The target was a C-type lysozyme inhibitor domain-containing protein from Bdellovibrio.

Target sequence: MKILKSIVLVALSLSAVNASAYGLECTTQSHIMDFLTLDRDGGEETITVNYLSERKERFLVIKHTHEHIVAVKGQVSESNPNKVELLLDASGNGQMALYGQTADVSCTEK

Starting antibody Fv, numbered sequentially along each chain: VH: QVQLVQSGAEVKKPGSSVKVSCKASGGTIRNDLIHWVRQAPGQGLEWMGIIYALPDFTYYNQRFKGRVTITADESTSTAYMELSSLRSEDTAVYYCARNTFFPTPEDSLSVWGQGTLVTVSS VL: DIVMTQTPLSLSVTPGQPASISCRSSQSLLNRRGVTRLHWYLQKPGQSPQLLIYEVSNRASGVPDRFSGSGSGTDFTLKISRVEAEDVGVYYCMQDVRFPLTFGQGTKLEIK

The two are predicted to dock like this:
């Protein structure tokens, strides 16, 4: 714990502070997907896939580690096929999967 | 090697509908984008719309919205295009073509069906 | 909609001579990844269209090196350095950067 005293004082209110906005914007080559965003607001984390048609799909994040983000529609399970995944290095580059189809992806903080 | 095989030619009366099929031979359409393109006699190519079979995504050229319906059946590896309220100007060859959701090199409508002639006459 | 304008609409070429076809788009064909999504198709008589050039300048598999593509921004060119009898057909440019996908009007190539 790098800030033990602050965590104790902020721990009572930290749950609200940890709900602050955070975001990624990610691009890949696709014939129908334009970009995706990762957003965190009000304690919920979502991935929104933006299509070239301007259609949007929202996925609820169920796993977020340093390298691996999993978001789903419907049943909360990593085995749910209705999902989007990101596997990213520290530079924001890596692999994505959408409905089990994989591609290279590049993400930046926003 | 995937090939697209379309249903046979049709002759239709004005006001009726036509449903053209497009089957992926030797493969599946599970991860494919299936496009429909038409060509009136002596005319150029006109894009009609697209389907991604998983997760059942469609987009229609607004020129055809309300008259065109594109569907897919993954279990038979077949896409369908239905055009309703047919007019004589809908006489054309209708093509299906495919690419993939995430492209590989050279993956821009690289596989085409043989075309289906639909003739609309009184 | 992105309008694709081809010139000329027809060409009559002596075998062995060069040919050049222009395509202009009404807006940029550059996608978010910096790739220009302009493609060329050849439709030979009685056949389905076939991919000739993808992403401005890349020849599709099996396409002879007498075909080349170039351009940037909104102005693109297909060149045939030496026209052969098998090159007869209608050439189309196409964009797939935005829906709806749009084709140029076509350029009919004939042999003199």
């Amino acid at each position: 714990m790098k800030i033990l005293k602050s965590i104790v004082l902020v721990a009572l209110s930290l749950s609200a502070v940890n709900a602050s906005a955070y975001g990624l914007e990610c691009t890949t080559q696709s014939h129908i997907m334009d970009f995706l965003t990762l957003d965190r607001d009000g304690g919920e984390e979502t991935i929104t896939v933006n299509y070239l048609s301007e259609r949007k799909e929202r996925f609820l994040v169920i796993k977020h580690t340093h390298e691996h983000i999993v978001a789903v529609k419907g049943q909360v399970s990593e085995s749910n096929p209705n999902k989007v995944e990101l596997l990213l290095d520290a530079s924001g580059n890596g692999q994505m999967a959408l409905y089990g189809q994989t591609a290279d992806v590049s993400c930046t903080e926003k | 090697q995937v090939q697209l095989v379309q249903s046979g030619a049709e002759v239709k009366k004005p006001g009726s509908s036509v449903k053209v099929s497009c089957k992926a031979s030797g493969g599946t359409i599970r991860n494919d984008l299936i496009h429909w393109v038409r060509q009136a006699p002596g005319q150029g190519l006109e894009w009609m719309g697209i389907i991604y079979a998983l997760p059942d995504f469609t987009y229609y050229n607004q020129r055809f919205k309300g008259r065109v319906t594109i569907t897919a059946d993954e279990s038979t590896s077949t896409a369908y295009m239905e055009l309703s309220s047919l007019r004589s100007e809908d006489t054309a060859v209708y093509y299906c073509a495919r690419n993939t959701f995430f492209p590989t090199p050279e993956d821009s409508l690289s596989v085409w069906g043989q075309g289906t002639l639909v003739t609309v006459s009184s | 909609d992105i309008v694709m304008t081809q010139t000329p609409l027809s060409l009559s070429v002596t075998p062995g001579q060069p040919a050049s076809i222009s395509c202009r788009s009404s807006q940029s064909l550059l996608n978010r990844r910096g790739v220009t999504r302009l493609h060329w198709y050849l439709q030979k008589p009685g056949q389905s269209p076939q991919l000739l050039i993808y992403e401005v300048s890349n020849r599709a598999s099996g396409v002879p090196d007498r075909f080349s593509g170039s351009g940037s921004g909104t102005d693109f060119t297909l060149k045939i350095s030496r026209v052969e009898a098998e090159d007869v057909g209608v050439y189309y440019c196409m964009q797939d950067v935005r829906f709806p996908l749009t084709f140029g009007q076509g350029t009919k190539l004939e042999i003199k």

All structures and binding effects were computed rather than measured, and may be mistaken.

Once P to I at heavy-chain position 55 was made, the binder was predicted to grip the target more tightly than the starting design. The CDR-H2 proline had touched only target Y99. Isoleucine also reached target Y51 and R55, and its backbone hydrogen-bonded to R55, suggesting that a branched hydrophobic residue filled this patch better. This design became the baseline.

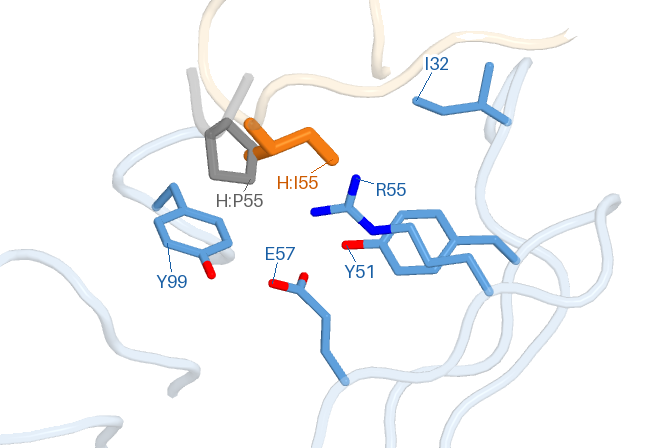
P to I at heavy-chain position 55, with the old side chain gray, the new one orange and target residues, including Y51, R55 and Y99, blue. Only one of the repeated predictions is pictured each time, with dashes for its possible hydrogen bonds; the description keeps to bonds found in a majority of the models.

The binder was next modified through F to Y at heavy-chain position 57 and P to A at heavy-chain position 103, and its predicted affinity rose. In CDR-H2, tyrosine kept the ring's contacts with target I32, Y51, S53 and R55 and added a hydrogen bond to S53. In CDR-H3, alanine gave up contact with target S30 but formed a backbone-to-backbone hydrogen bond with target Q29, plausibly using the amide hydrogen that proline lacks. The contributions could not be separated, and both substitutions were carried forward.

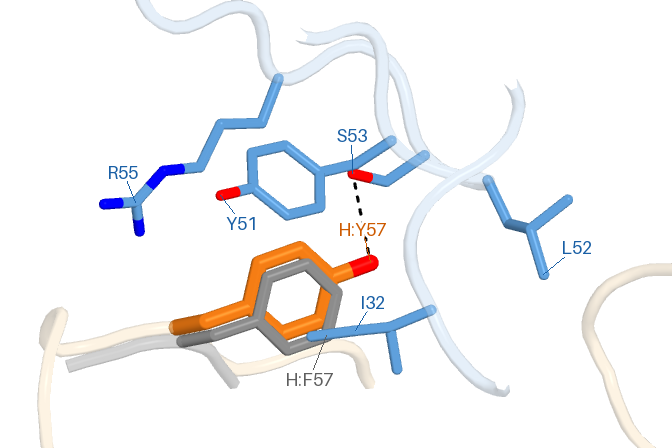
F to Y at heavy-chain position 57, with target I32, Y51, S53 and R55.

The next step concerned T to Y at heavy-chain position 100, which left predicted binding essentially unchanged. Both residues only grazed target H31 and Q101, so the larger ring apparently found nothing more to engage. Threonine was retained.

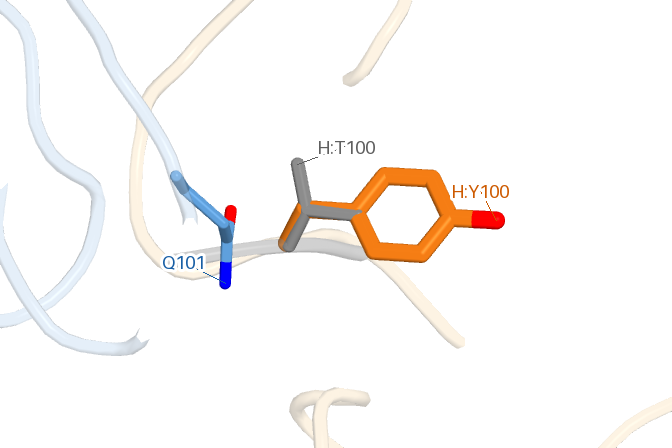
T to Y at heavy-chain position 100, with target Q101.

L to Q at heavy-chain position 33 left the modelled hold on the target far looser than the baseline's. This CDR-H1 leucine had rested against target H31 and I32. A polar amide may have suited that spot poorly, but the variant could not be placed reliably, so its contacts offered no explanation. Leucine stayed.

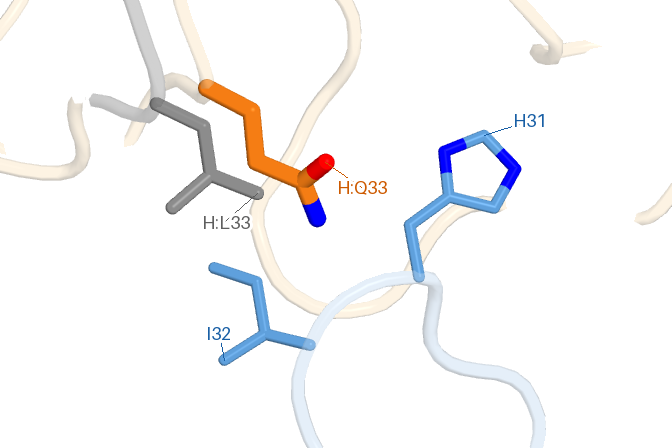
L to Q at heavy-chain position 33, with target H31 and I32.

With L to Q at heavy-chain position 54 and I to D at heavy-chain position 55 in place, the binder was predicted to fall far short of the baseline. Glutamine preserved leucine's contact with target Y99. Aspartate exchanged isoleucine's packing for a salt bridge with target R55, but lay near the like-charged target E57. Lost hydrophobic contact and repulsion probably outweighed the new ion pair. Neither substitution was kept.

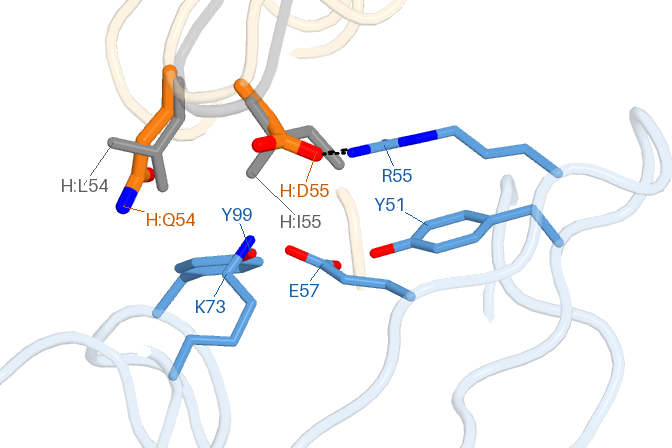
L to Q at heavy-chain position 54 and I to D at 55, with target Y51, R55, E57 and Y99.

Once S to G at heavy-chain position 108 and L to F at light-chain position 101 were made, the binder was expected to grip more tightly than the baseline. Serine had only skimmed target H31, whereas glycine formed a backbone hydrogen bond to it, as did heavy-chain T100. In CDR-L3, phenylalanine reached target L52, where leucine had lacked a stable partner. A more pliable CDR-H3, the added packing or both may have helped, and the pair entered the baseline.

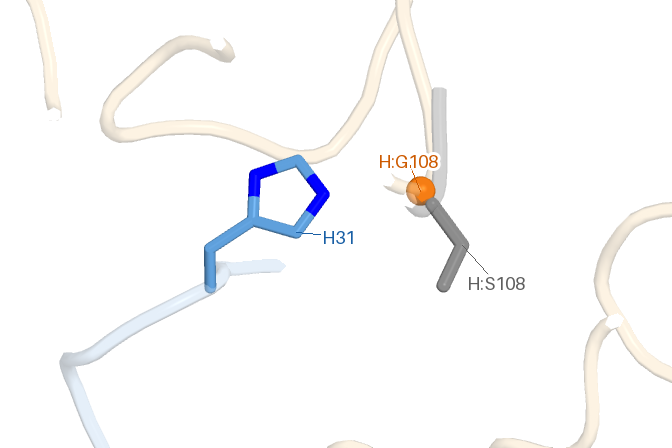
S to G at heavy-chain position 108, with target H31.

The binder was then modified through D to Y at heavy-chain position 107 and E to N at light-chain position 55, and its computed affinity held steady. Aspartate had lightly touched target H31, while tyrosine lay against target Q29. Asparagine lost glutamate's hydrogen bond to that same glutamine. Gains and losses may have cancelled, and the baseline stood.

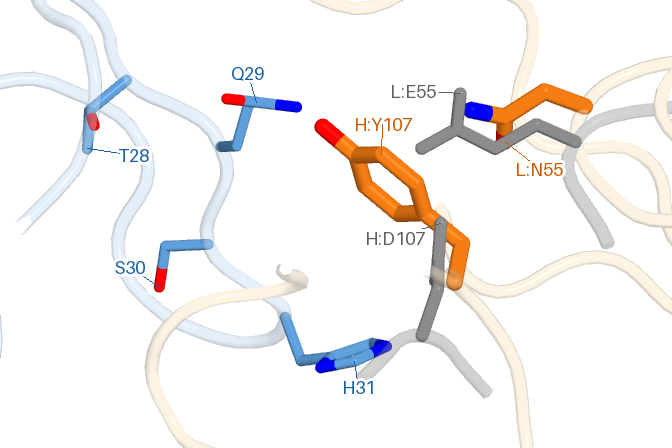
D to Y at heavy-chain position 107 and E to N at light-chain position 55, with target T28, Q29, S30 and H31.

Next came Y to F at heavy-chain position 57 and E to K at light-chain position 55, which made little difference to predicted binding. Phenylalanine kept the ring contacts but lost the hydrogen bond to target S53, and lysine bonded to target Q29 as glutamate had. The tyrosine hydroxyl thus seemed dispensable, at least in this pairing. Neither was adopted.

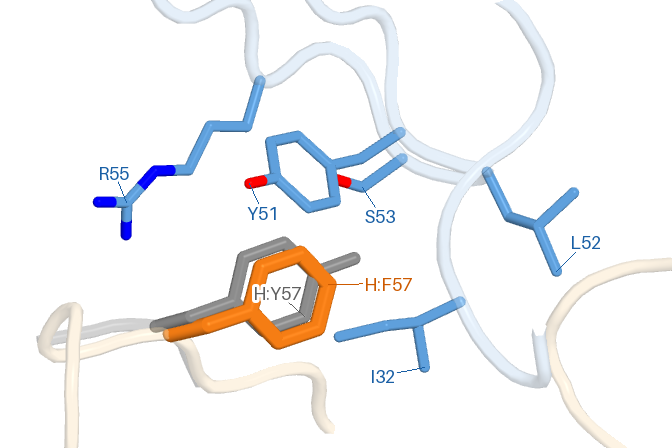
Y to F at heavy-chain position 57, with target I32, Y51, S53 and R55.

Y to F at heavy-chain position 57, together with F to L at heavy-chain position 101, left the predicted hold about as it was. The bond to target S53 again disappeared. Leucine no longer reached target Y51 or Y99, but kept the backbone bonds to target S30 and H31 and the packing against I32, M33 and L98, which apparently sufficed. The baseline was unchanged.

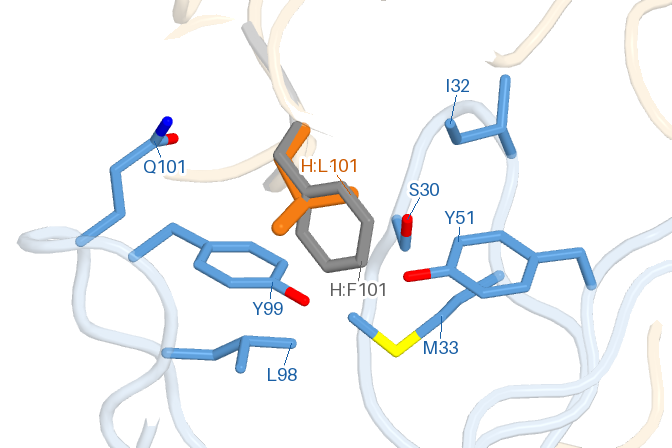
F to L at heavy-chain position 101, with target I32, M33, Y51 and L98.

With N to S at heavy-chain position 99 and A to P at heavy-chain position 103 in place, the binder underperformed the baseline in predicted binding. Serine scarcely reached target H31, against which asparagine had packed, and proline removed the backbone bond to target Q29. Either loss could have been responsible, and both substitutions were discarded.

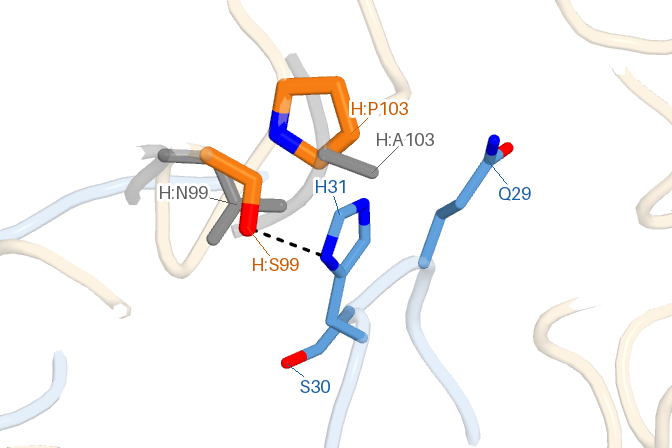
N to S at heavy-chain position 99 and A to P at 103, with target Q29, S30 and H31.

Once D to G at heavy-chain position 56 and F to L at light-chain position 99 were made, the modelled grip was about as tight as the baseline's. Glycine kept the bond to target R55, which ran through the binder's backbone, and leucine covered target L52 and S53 as phenylalanine had. The preserved contacts probably explained the tie, and neither was carried forward.

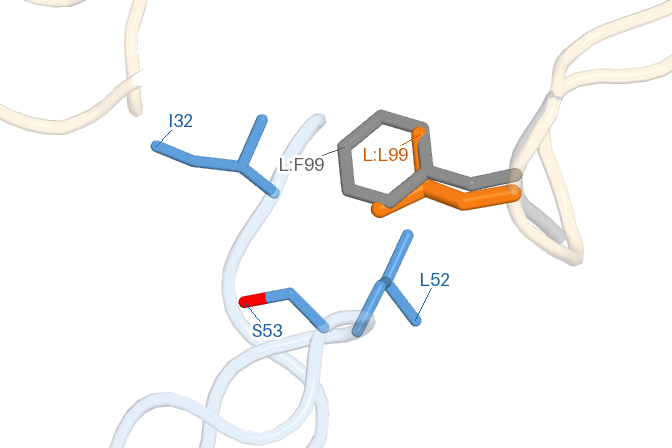
F to L at light-chain position 99, with target I32, L52 and S53.

When the binder was modified through D to A at heavy-chain position 107 and R to K at light-chain position 32, its predicted affinity stayed level. Alanine, like aspartate, only brushed target H31. In CDR-L1, lysine touched target D34 and F35 but lacked arginine's salt bridges with target E25 and D34, suggesting that these added little. The baseline was retained.

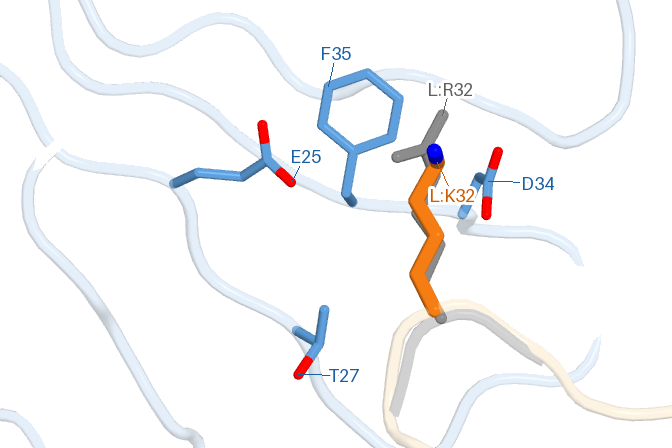
R to K at light-chain position 32, with target E25, D34 and F35.

The following step concerned I to Y at heavy-chain position 55, which hurt predicted binding severely. Tyrosine touched only target Y99, losing the packing against target Y51 and R55 and the backbone bond to R55. Heavy-chain Y52 and L54 also parted from target Y99. The ring was probably too bulky to let CDR-H2 settle, and isoleucine stayed.

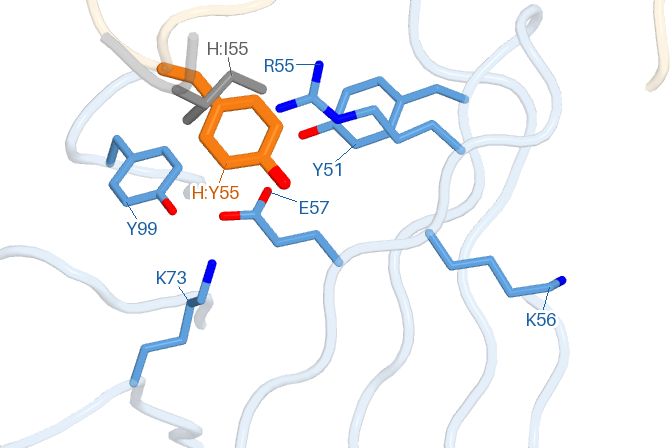
I to Y at heavy-chain position 55, with target Y51, R55, E57 and Y99.

F to N at heavy-chain position 101 and D to N at heavy-chain position 107 left the computed hold looser than the baseline's. At 101, asparagine hydrogen-bonded to target S30 and H31 and still touched I32, but lost target M33, Y51, L98 and Y99. At 107, a glancing contact with target H31 became a backbone hydrogen bond. Polar bonds seemingly could not replace the hydrophobic packing, and the pair was dropped.

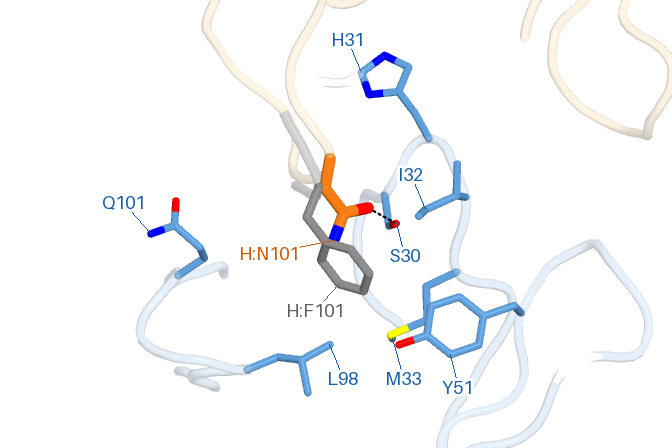
F to N at heavy-chain position 101, with target S30, H31, I32, M33 and L98.

With T to L at heavy-chain position 104 and F to L at light-chain position 99 in place, the binder was predicted to match the baseline. The heavy-chain residue remained peripheral, skirting target Q29 instead of target T102 and A103, while the light-chain leucine again kept the contacts with target L52 and S53. Neither was adopted.

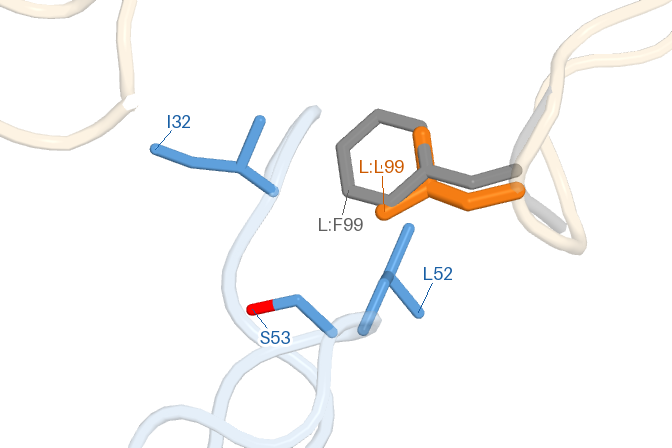
F to L at light-chain position 99, beside target I32, L52 and S53.

Once N to L at heavy-chain position 99 and D to H at light-chain position 96 were made, the binder was expected to grip more loosely than the baseline. Leucine still lay against target H31, and histidine kept aspartate's faint contact with that residue but not with target L52. These small differences did not explain the decline, although heavy-chain N31 also lost its hydrogen bonds to target Y99 and Q101, and heavy-chain L33 parted from target H31. Both substitutions were discarded.

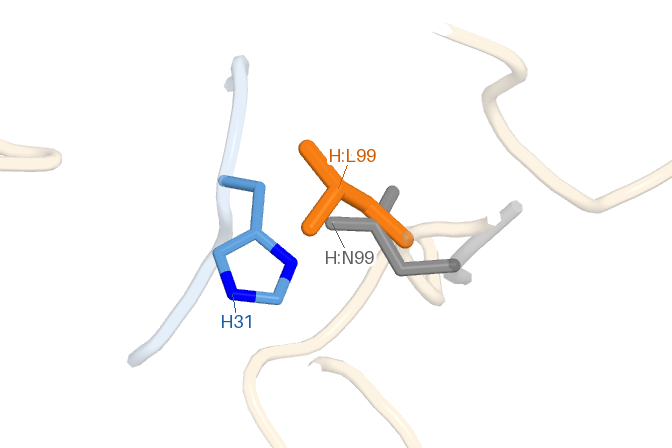
N to L at heavy-chain position 99, with target H31.

The best design combined heavy-chain P to I at position 55, F to Y at 57, P to A at 103 and S to G at 108 with light-chain L to F at position 101. It was predicted to bind far better than the starting design, through a confidently modelled interface.

Final sequence: VH: QVQLVQSGAEVKKPGSSVKVSCKASGGTIRNDLIHWVRQAPGQGLEWMGIIYALIDYTYYNQRFKGRVTITADESTSTAYMELSSLRSEDTAVYYCARNTFFATPEDGLSVWGQGTLVTVSS VL: DIVMTQTPLSLSVTPGQPASISCRSSQSLLNRRGVTRLHWYLQKPGQSPQLLIYEVSNRASGVPDRFSGSGSGTDFTLKISRVEAEDVGVYYCMQDVRFPFTFGQGTKLEIK

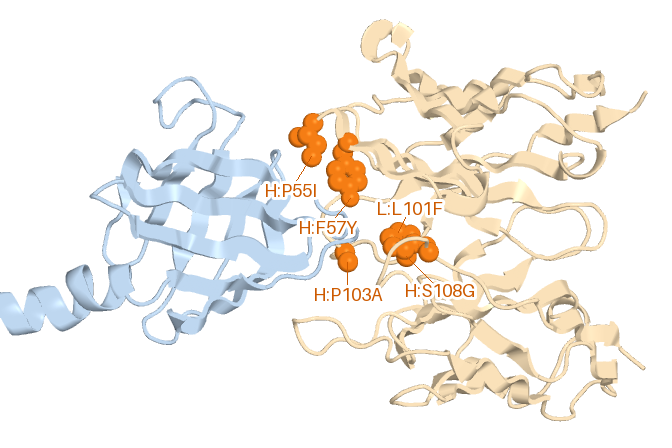
The final complex, with the target pale blue, the binder pale orange and side chains that differ from the start as orange spheres.

Overall, the predictions favored hydrophobic packing around target I32, Y51 and Y99, with CDR-H3 backbone bonds along target Q29 to H31. On the heavy chain, this meant leucine at 33, isoleucine at 55, an aromatic ring at 57 and phenylalanine or leucine at 101. Paired substitutions also supported, less directly, asparagine at 99, alanine at 103 and glycine at 108 of the heavy chain, and phenylalanine at light-chain 101. Heavy-chain positions 56, 100, 104 and 107 and light-chain positions 32, 55 and 99 tolerated the replacements tried. The predictions argued most clearly against glutamine at heavy-chain 33 and a bulky ring at heavy-chain 55 and, from paired substitutions, against an acid at heavy-chain 55, a small polar residue at heavy-chain 101 and proline at heavy-chain 103.